# Nanobody variants against a DjlA N-terminal domain protein

The target was the co-chaperone DjlA N-terminal domain-containing protein from Myxococcota.

Target sequence: MPHPQAMSMLRILAGLSWSDGVLAESERANLERLIGATALDDDERARASAWLSEAVVFDEKLVADLSENQRLATYQAAVRLAIGDLDLAEAERAFLEELRQALDIDADTAREIADGVSRPTG

Starting nanobody, numbered sequentially rather than by an antibody scheme: QVQLQESGGGLVQPGGSLRLSCAASGSISSFRAMGWYRQPPGKQREWVATINYRGETKYADSVKGRFAISRDNAKNTVYLQMNDLKPEDTAVYYCNAGRGLRQSWGQGTQVTVSS

Predicted complex (target, then binder):
């Protein structure tokens, strides 16, 4: 069963991980874990796994398939990946701001998402 | 918006070499990564090579050892040296560059490897 919105979200997140033109081992491991946790069919899983070794770039068309809730979820996942990378480069910060704009998320909502990811749950 | 323009494509025999150039209309020093992609006839665009701001390079397995990417910040140009060309390297080659999410693409240059 195809999951085209999940693939769009994963490709956006892969683009974040490759934003510095390389994929560090910690970023590779995080992206691999995310792919493994996503419900995908066999063809989709093979395609997403290729992103662990092939550079990925953002395509504006990826956003067109996403609902408002999926856009918010994508941004939240992107923030989690960026915060979990202790070697956060300036490119990842610029990526997140451009992503916020491309997903049509206002700045206050984006700040609330980032604050929620940074706080301990519970 | 930085504009990118590829050049250096052409017809070459198997085993031959070509050097592609990608000239930017502005400074490339602000780009975190620049790369080459190609679209073979009837196929989807595929990644070829990337170089980042630190000079680190990555290559698709199909071109490792035969292709070399480099950049010249003073000329705002990225190069792809292609050696030992094979018929399967026939494609339109595209240059791209980005500072983060947004990517700039060139219009492409045709490479044809044929007897």
């Amino acid at each position: 069963m195809p999951h085209p919105q999940a693939m769009s979200m994963l490709r956006i997140l892969a683009g974040l991980s490759w934003s510095d033109g390389v994929l560090a081992e910690s970023e590779r491991a995080n992206l691999e874990r995310l792919i493994g946790a996503t419900a995908l069919d066999d063809d989709e899983r093979a395609r997403a796994s290729a992103w662990l070794s092939e550079a990925v770039v953002f395509d504006e068309k990826l956003v067109a398939d996403l609902s408002e809730n999926q856009r918010l979820a994508t941004y939240q996942a992107a923030v989690r990946l960026a915060i979990g990378d202790l070697d956060l480069a300036e490119a990842e910060r610029a990526f997140l701001e451009e992503l916020r704009q491309a997903l049509d998320i206002d700045a206050d909502t984006a700040r609330e998402i980032a604050d929620g990811v940074s706080r301990p749950t519970g | 918006q930085v504009q990118l323009q590829e050049s250096g494509g052409g017809l070459v025999q198997p085993g031959g070499s070509l050097r592609l150039s990608c000239a930017a209309s502005g400074s490339i020093s602000s780009f975190r990564a620049m790369g080459w992609y190609r679209q073979p006839p009837g196929k989807q665009r595929e990644w070829v090579a990337t170089i980042n701001y630190r000079g680190e390079t990555k290559y698709a397995d199909s071109v490792k050892g035969r292709f070399a990417i480099s950049r010249d910040n003073a000329k705002n140009t990225v190069y792809l040296q292609m050696n030992d060309l094979k018929p399967e390297d026939t494609a339109v080659y595209y240059c791209n560059a980005g500072r983060g999410l947004r990517q700039s693409w060139g219009q492409g240059t045709q490479v044809t490897v044929s007897s």

Every structure and outcome here was computed, and none was measured.

Variant 1. The binder received Tyr53→Arg/Gly100→Lys/Leu101→Tyr. In CDR2, Tyr53 had grazed target Asp20. In CDR3, Gly100 had brushed target Phe95 and Glu98, while Leu101 had packed against target Phe58, Phe95, Glu98 and Leu99, its backbone hydrogen-bonded to Glu98. Put simply, the mutations were predicted to make the binder stick far less tightly. No reliable pose emerged. Larger side chains may have crowded the CDR3 contact, but no single mutation could be blamed.

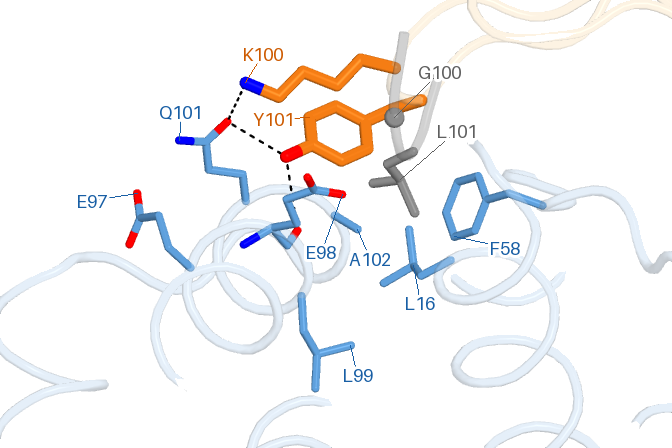
Leu101→Tyr and Gly100→Lys near target Phe58, Glu98 and Leu99, with old side chains in gray, new ones in orange and target residues in blue. Only one of the repeated predictions is pictured each time, with dashes for its possible hydrogen bonds; only those that persist from model to model count as bonds in the text.

Variant 2. Gln103→Ile changed a CDR3 residue that had rested against target Val57. Modeling suggested that the binder lost much of its affinity, and the complex could not be placed with confidence. Isoleucine might seem a natural partner for valine, so the old contact did not explain the loss. Possibly the loop needed glutamine's flexibility or polar amide.

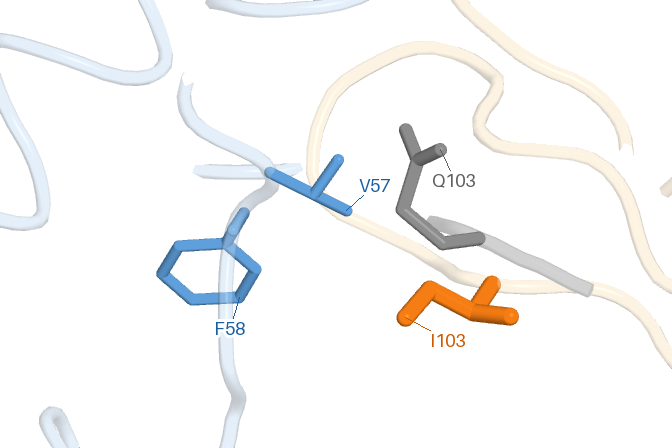
Gln103→Ile beside target Val57 and Phe58.

Variant 3. Glu56→Trp replaced a CDR2 residue that had only skimmed target Val22. The model suggested that this left affinity lower than the parent's. Tryptophan made no more of Val22 than glutamate had, although binder Arg32 now met target Asp20 and binder Tyr37 met target Val57. The large ring apparently found no pocket to fill, but the contacts gave no clear cause for the drop.

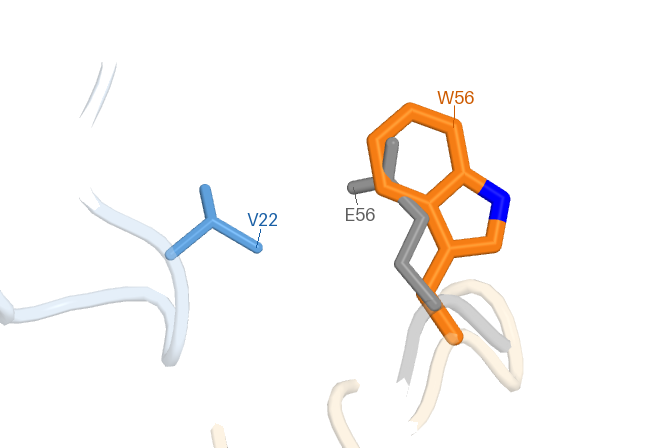
Glu56→Trp near target Val22.

Variant 4. Leu101→Ala shortened the CDR3 side chain that had sat among target Phe58, Phe95, Glu98 and Leu99. Think of it as a large downgrade to predicted binding. The model found no convincing arrangement for the complex. Alanine could still have offered the backbone hydrogen bond to Glu98, so the likely loss was the nonpolar bulk that had filled this hydrophobic patch.

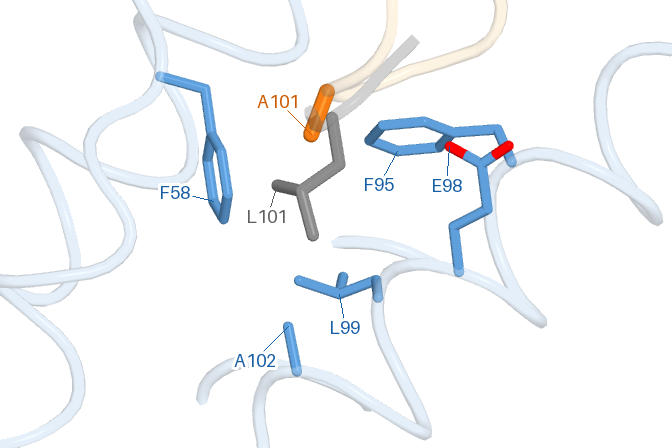
Leu101→Ala among target Phe58, Phe95, Glu98 and Leu99.

Variant 5. This variant combined Tyr53→Arg/Arg99→Trp/Leu101→Ile. Tyr53 had lightly touched target Asp20, Arg99 in CDR3 had grazed target Ala91 and Ala94, and Leu101 had filled the hydrophobic patch. In short, the binder was predicted to hold the target less tightly. Arg53 found no steady partner, Ile101 kept leucine's contacts, and Trp99 lay against a different surface, target Gly21, Ala55 and Val57. Binder Arg32 gained a salt bridge to target Glu98, and binder Gln103 a hydrogen bond to the target's Phe58 backbone, but binder Glu56 sat near the like-charged target Asp20. That repulsion or a rearranged CDR3 may have outweighed the gains.

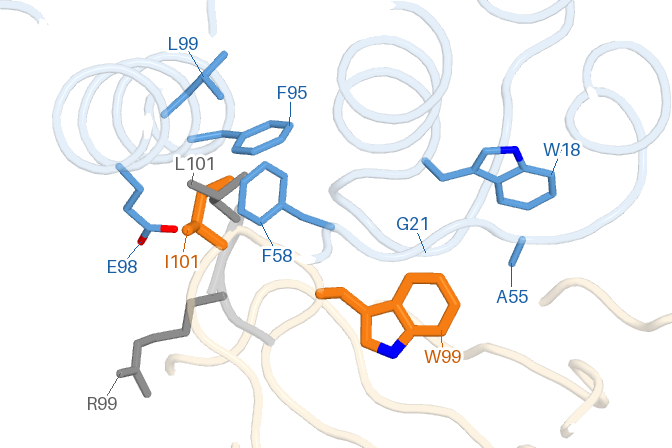
Leu101→Ile and Arg99→Trp with target Gly21, Ala55, Phe58, Phe95, Glu98 and Leu99.

Variant 6. Lys58→Gln altered a CDR2 residue that had leaned on target Val22. In the modeling, the binder gained affinity, and this variant became the parent. Gln58 kept the Val22 contact, reached target Trp18 and formed a hydrogen bond to the backbone of target Leu23. Framework Trp47 of the binder also packed against Trp18. A neutral amide probably suited this loop because it could pair with exposed backbone without bringing a charge against nonpolar side chains.

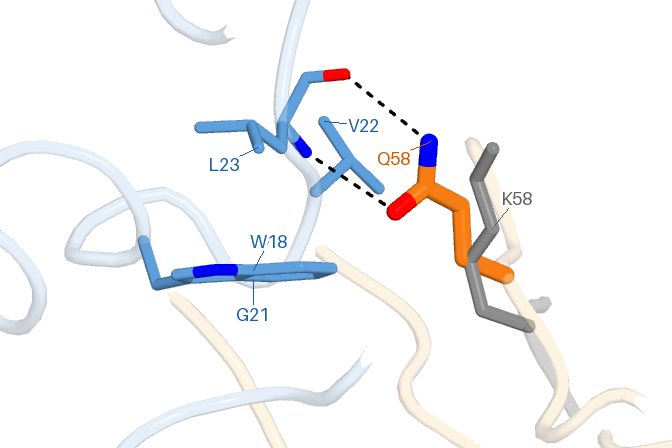
Lys58→Gln beside target Trp18, Val22 and Leu23.

Variant 7. Leu101→Ile was made alone, at the residue that had packed against target Phe58, Phe95, Glu98 and Leu99. The model left affinity about where it was, and the parent was kept. Isoleucine lost the Leu99 contact but held the others, along with the backbone hydrogen bond to Glu98. The patch seemed to accept either branching pattern in an aliphatic side chain of this size.

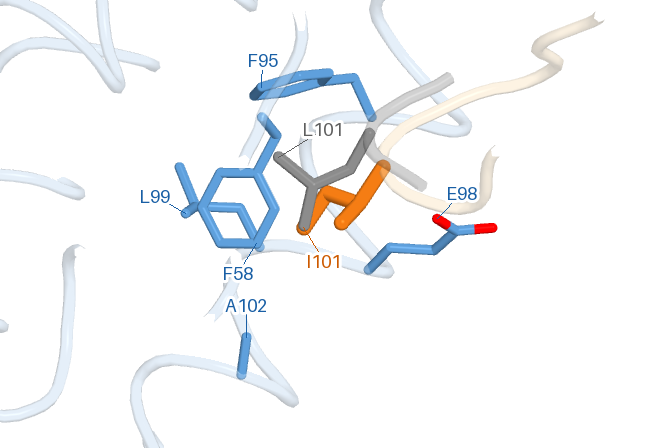
Leu101→Ile among target Phe58, Phe95, Glu98 and Leu99.

Variant 8. Asn96→Thr changed a residue at the base of CDR3 that had made only glancing contact with target Val57. It amounted to a neutral mutation for predicted binding and was not carried forward. Threonine had no consistent contact with the target, which suggested that the original one had contributed little.

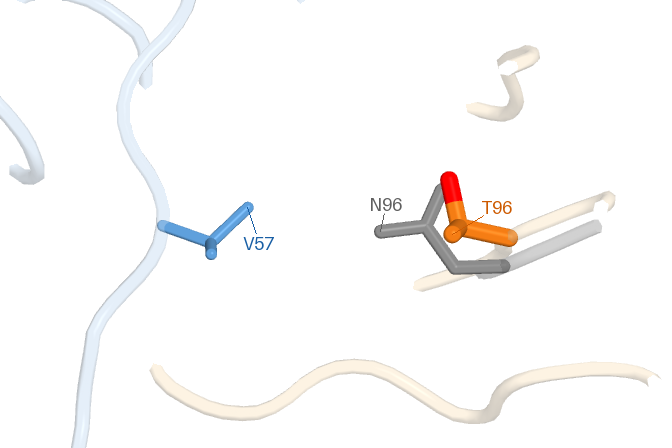
Asn96→Thr near target Val57.

Variant 9. Asn52→Ile replaced a CDR2 residue that had hydrogen-bonded to the backbone of target Asp20. Put simply, the binder was expected to stick much less tightly. No dependable pose was obtained. Isoleucine is close to asparagine in size but has no side-chain donor or acceptor, so it probably left the target's backbone without a polar partner.

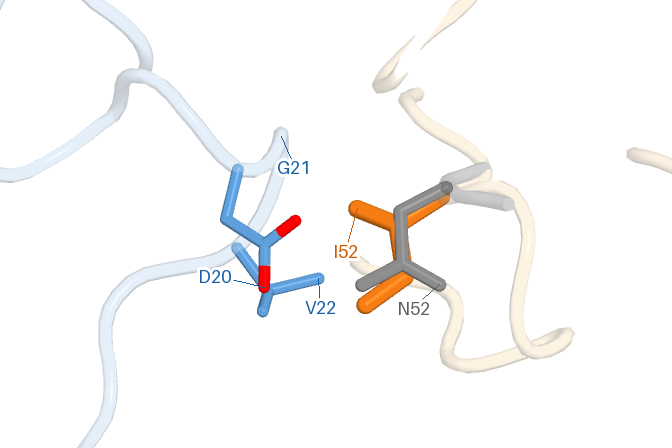
Asn52→Ile laid onto the parent's pose, beside target Asp20, Gly21 and Val22.

Variant 10. Gln58→Phe replaced the glutamine that had packed against target Trp18 and Val22 and bonded to the backbone of target Leu23. Modeling suggested that the binder lost a great deal of affinity, and its placement became uncertain. Despite the nonpolar neighbors, a rigid ring may have fitted poorly where lysine and glutamine could bend. It also could not make the hydrogen bond.

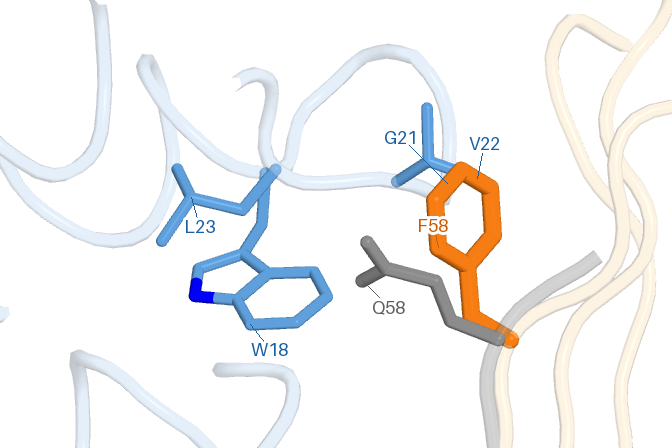
Gln58→Phe laid onto the parent's pose, beside target Trp18, Val22 and Leu23.

Variant 11. Leu101→Arg put a positive charge where leucine had contacted target Phe58, Phe95, Leu99 and the acidic Glu98. The model put affinity far below the parent's and gave no trustworthy pose. The nearby glutamate apparently could not compensate for placing a long, charged side chain among hydrophobic residues. Together with the alanine and isoleucine results, this implied that position 101 needed both bulk and nonpolar character.

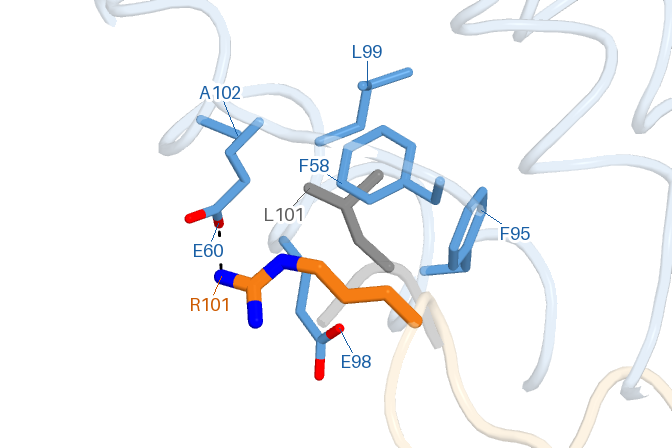
Leu101→Arg with target Phe58, Glu60, Phe95, Glu98 and Leu99.

Variant 12. Arg32→Tyr changed a CDR1 residue that had packed against target Ala91. Think of it as an upgrade to predicted binding, and the variant became the new parent. Tyr32 spread across target Asp20, Glu90, Ala91 and Ala94. Binder Asn52 also packed against Asp20, while binder Arg102 lost a salt bridge to target Glu60. The small alanines likely left a flat stretch of helix that an aromatic ring covered better than arginine had.

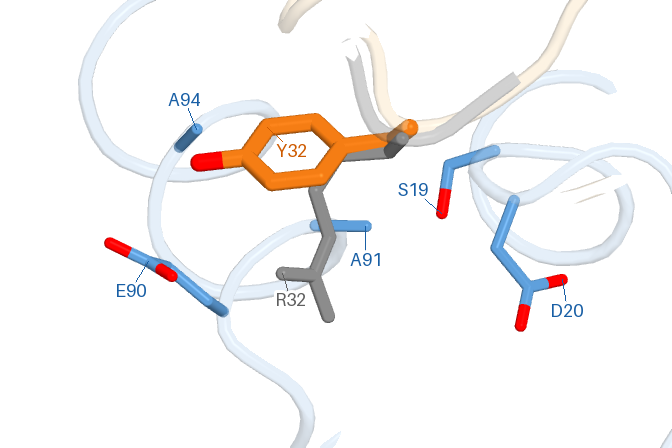
Arg32→Tyr against target Asp20, Glu90, Ala91 and Ala94.

Variant 13. Tyr53→Arg was made alone, at a CDR2 residue that had brushed target Asp20 and Ala89. In plain terms, the binder was predicted to stick about as well as before, and the parent stayed. Arg53 formed a salt bridge with target Glu90. An ion pair at the edge of an interface often gains little, because both charges are already well solvated, and that may have applied here.

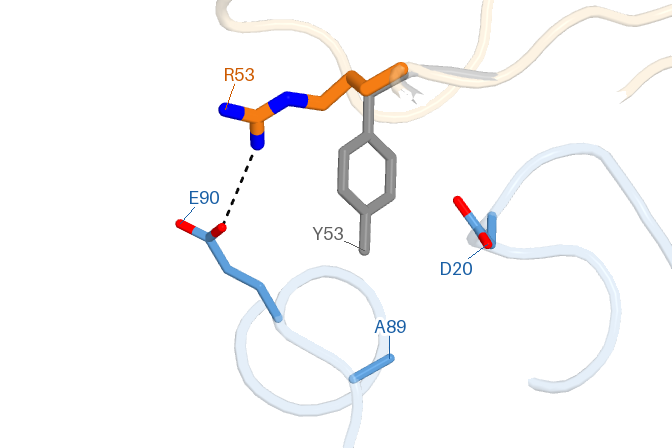
Tyr53→Arg near target Asp20, Ala89 and Glu90.

Variant 14. The binder received Tyr53→Arg/Gly98→Gln/Leu101→Ile. Tyr53 had skimmed target Asp20 and Ala89, Gly98 in CDR3 had lacked a steady contact, and Leu101 had occupied the hydrophobic patch. Modeling suggested that the binder gained affinity, and all three mutations passed into the next parent. Arg53 paired with target Glu90, Gln98 lightly touched target Ser19 and Val57, and Ile101 kept all of leucine's contacts. Replacing the flexible glycine may have steadied CDR3. However, although the other two mutations had each been neutral alone, Gly98→Gln was never isolated, so the credit belonged to the combination.

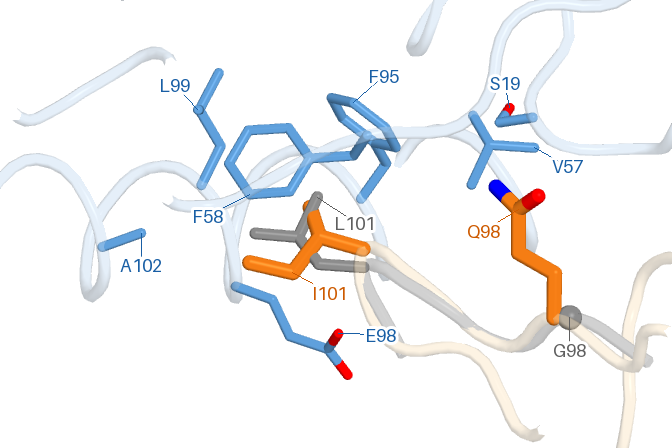
Leu101→Ile and Gly98→Gln with target Ser19, Val57, Phe58, Phe95, Glu98 and Leu99.

Variant 15. Arg99→Gly removed a CDR3 side chain that had been in only marginal contact with target Glu98. The model suggested that affinity stayed roughly where it was, and the mutation was not kept. Glycine brushed Glu98 just as lightly, so the arginine side chain had probably added little to the interface.

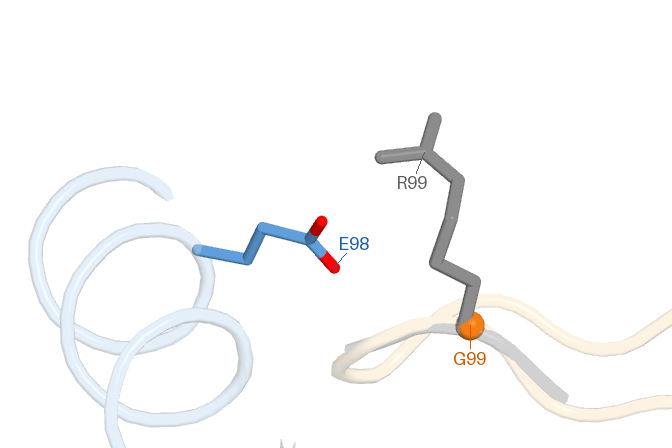
Arg99→Gly near target Glu98.

Variant 16. This variant carried Tyr32→Arg/Arg53→Asn/Gly100→Asp. Tyr32 had covered target Glu90, Ala91 and Ala94, Arg53 had paired with Glu90, and Gly100 had grazed target Ala94, Phe95 and Glu98. The set amounted to a downgrade in predicted binding, and the parent was retained. Arg32 contacted only target Asp20 and Ala91, and Asn53 had no steady partner. Asp100 packed against glycine's former neighbors but brought its negative charge close to target Glu98, whose salt bridge with binder Arg102 was lost. Reversing the tyrosine gain and adding repulsion could both have contributed, though their shares were not separated.

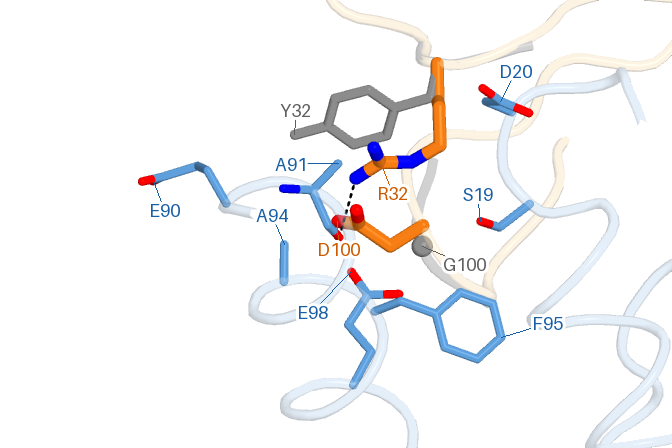
Tyr32→Arg and Gly100→Asp with target Asp20, Glu90, Ala91, Ala94, Phe95 and Glu98.

Variant 17. Gly55→Asp added an acidic side chain at a CDR2 position that had no lasting contact with the target. Put simply, the binder was predicted to stick much as before, and the parent was unchanged. Aspartate also made no steady contact, so its charge presumably stayed too far from the target to matter.

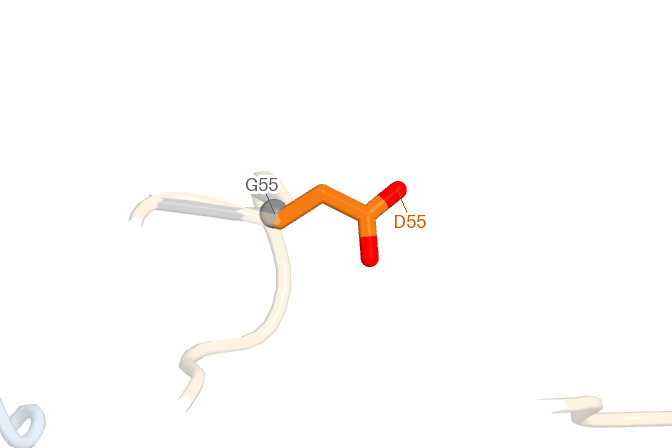
Gly55→Asp, with no target residue close enough to be drawn.

The best design overall was variant 14, which carried Arg32→Tyr/Tyr53→Arg/Lys58→Gln/Gly98→Gln/Leu101→Ile. Its predicted binding was far better than the starting nanobody's, and its interface was modeled with confidence.

Final sequence: QVQLQESGGGLVQPGGSLRLSCAASGSISSFYAMGWYRQPPGKQREWVATINRRGETQYADSVKGRFAISRDNAKNTVYLQMNDLKPEDTAVYYCNAQRGIRQSWGQGTQVTVSS

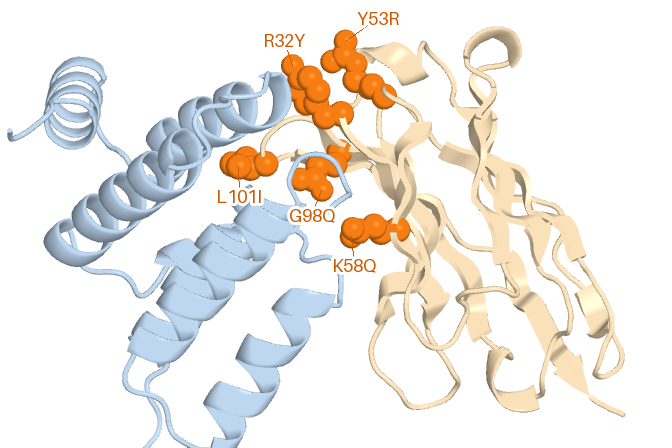
The whole final complex, with the target in pale blue, the binder in pale orange and the side chains that differ from the start as orange spheres.

Against this target, the predictions favored a medium-sized aliphatic residue, leucine or isoleucine, at binder position 101, filling the patch at target Phe58, Phe95 and Leu99 and bonding through its backbone to Glu98. Along the target loop from Trp18 to Leu23, they favored side chains that hydrogen-bond to backbone: binder Asn52 to Asp20, Gln58 to Leu23 and, though it was never varied, Thr50 to Gly21. They also favored tyrosine at binder position 32, over target Glu90, Ala91 and Ala94, and glutamine at 103, which ended up against target Val57 and bonded to the Phe58 backbone. Framework Tyr37 and Trp47 supplied further packing, on target Val57 and on target Trp18, Glu54 and Ala55, respectively.

Binder Arg53, Arg54 and Arg102 met the target's acidic Glu90, Asp20 and Glu98, although adding the first of these salt bridges alone brought no predicted gain. Binder positions 55, 96 and 99 tolerated the single mutations tried. The predictions disfavored a small or charged residue at 101, hydrophobic replacements for the amides at 52, 58 and 103, and tryptophan at 56. They also argued, less firmly because the evidence came from a combined variant, against an acidic residue at binder position 100, next to target Glu98.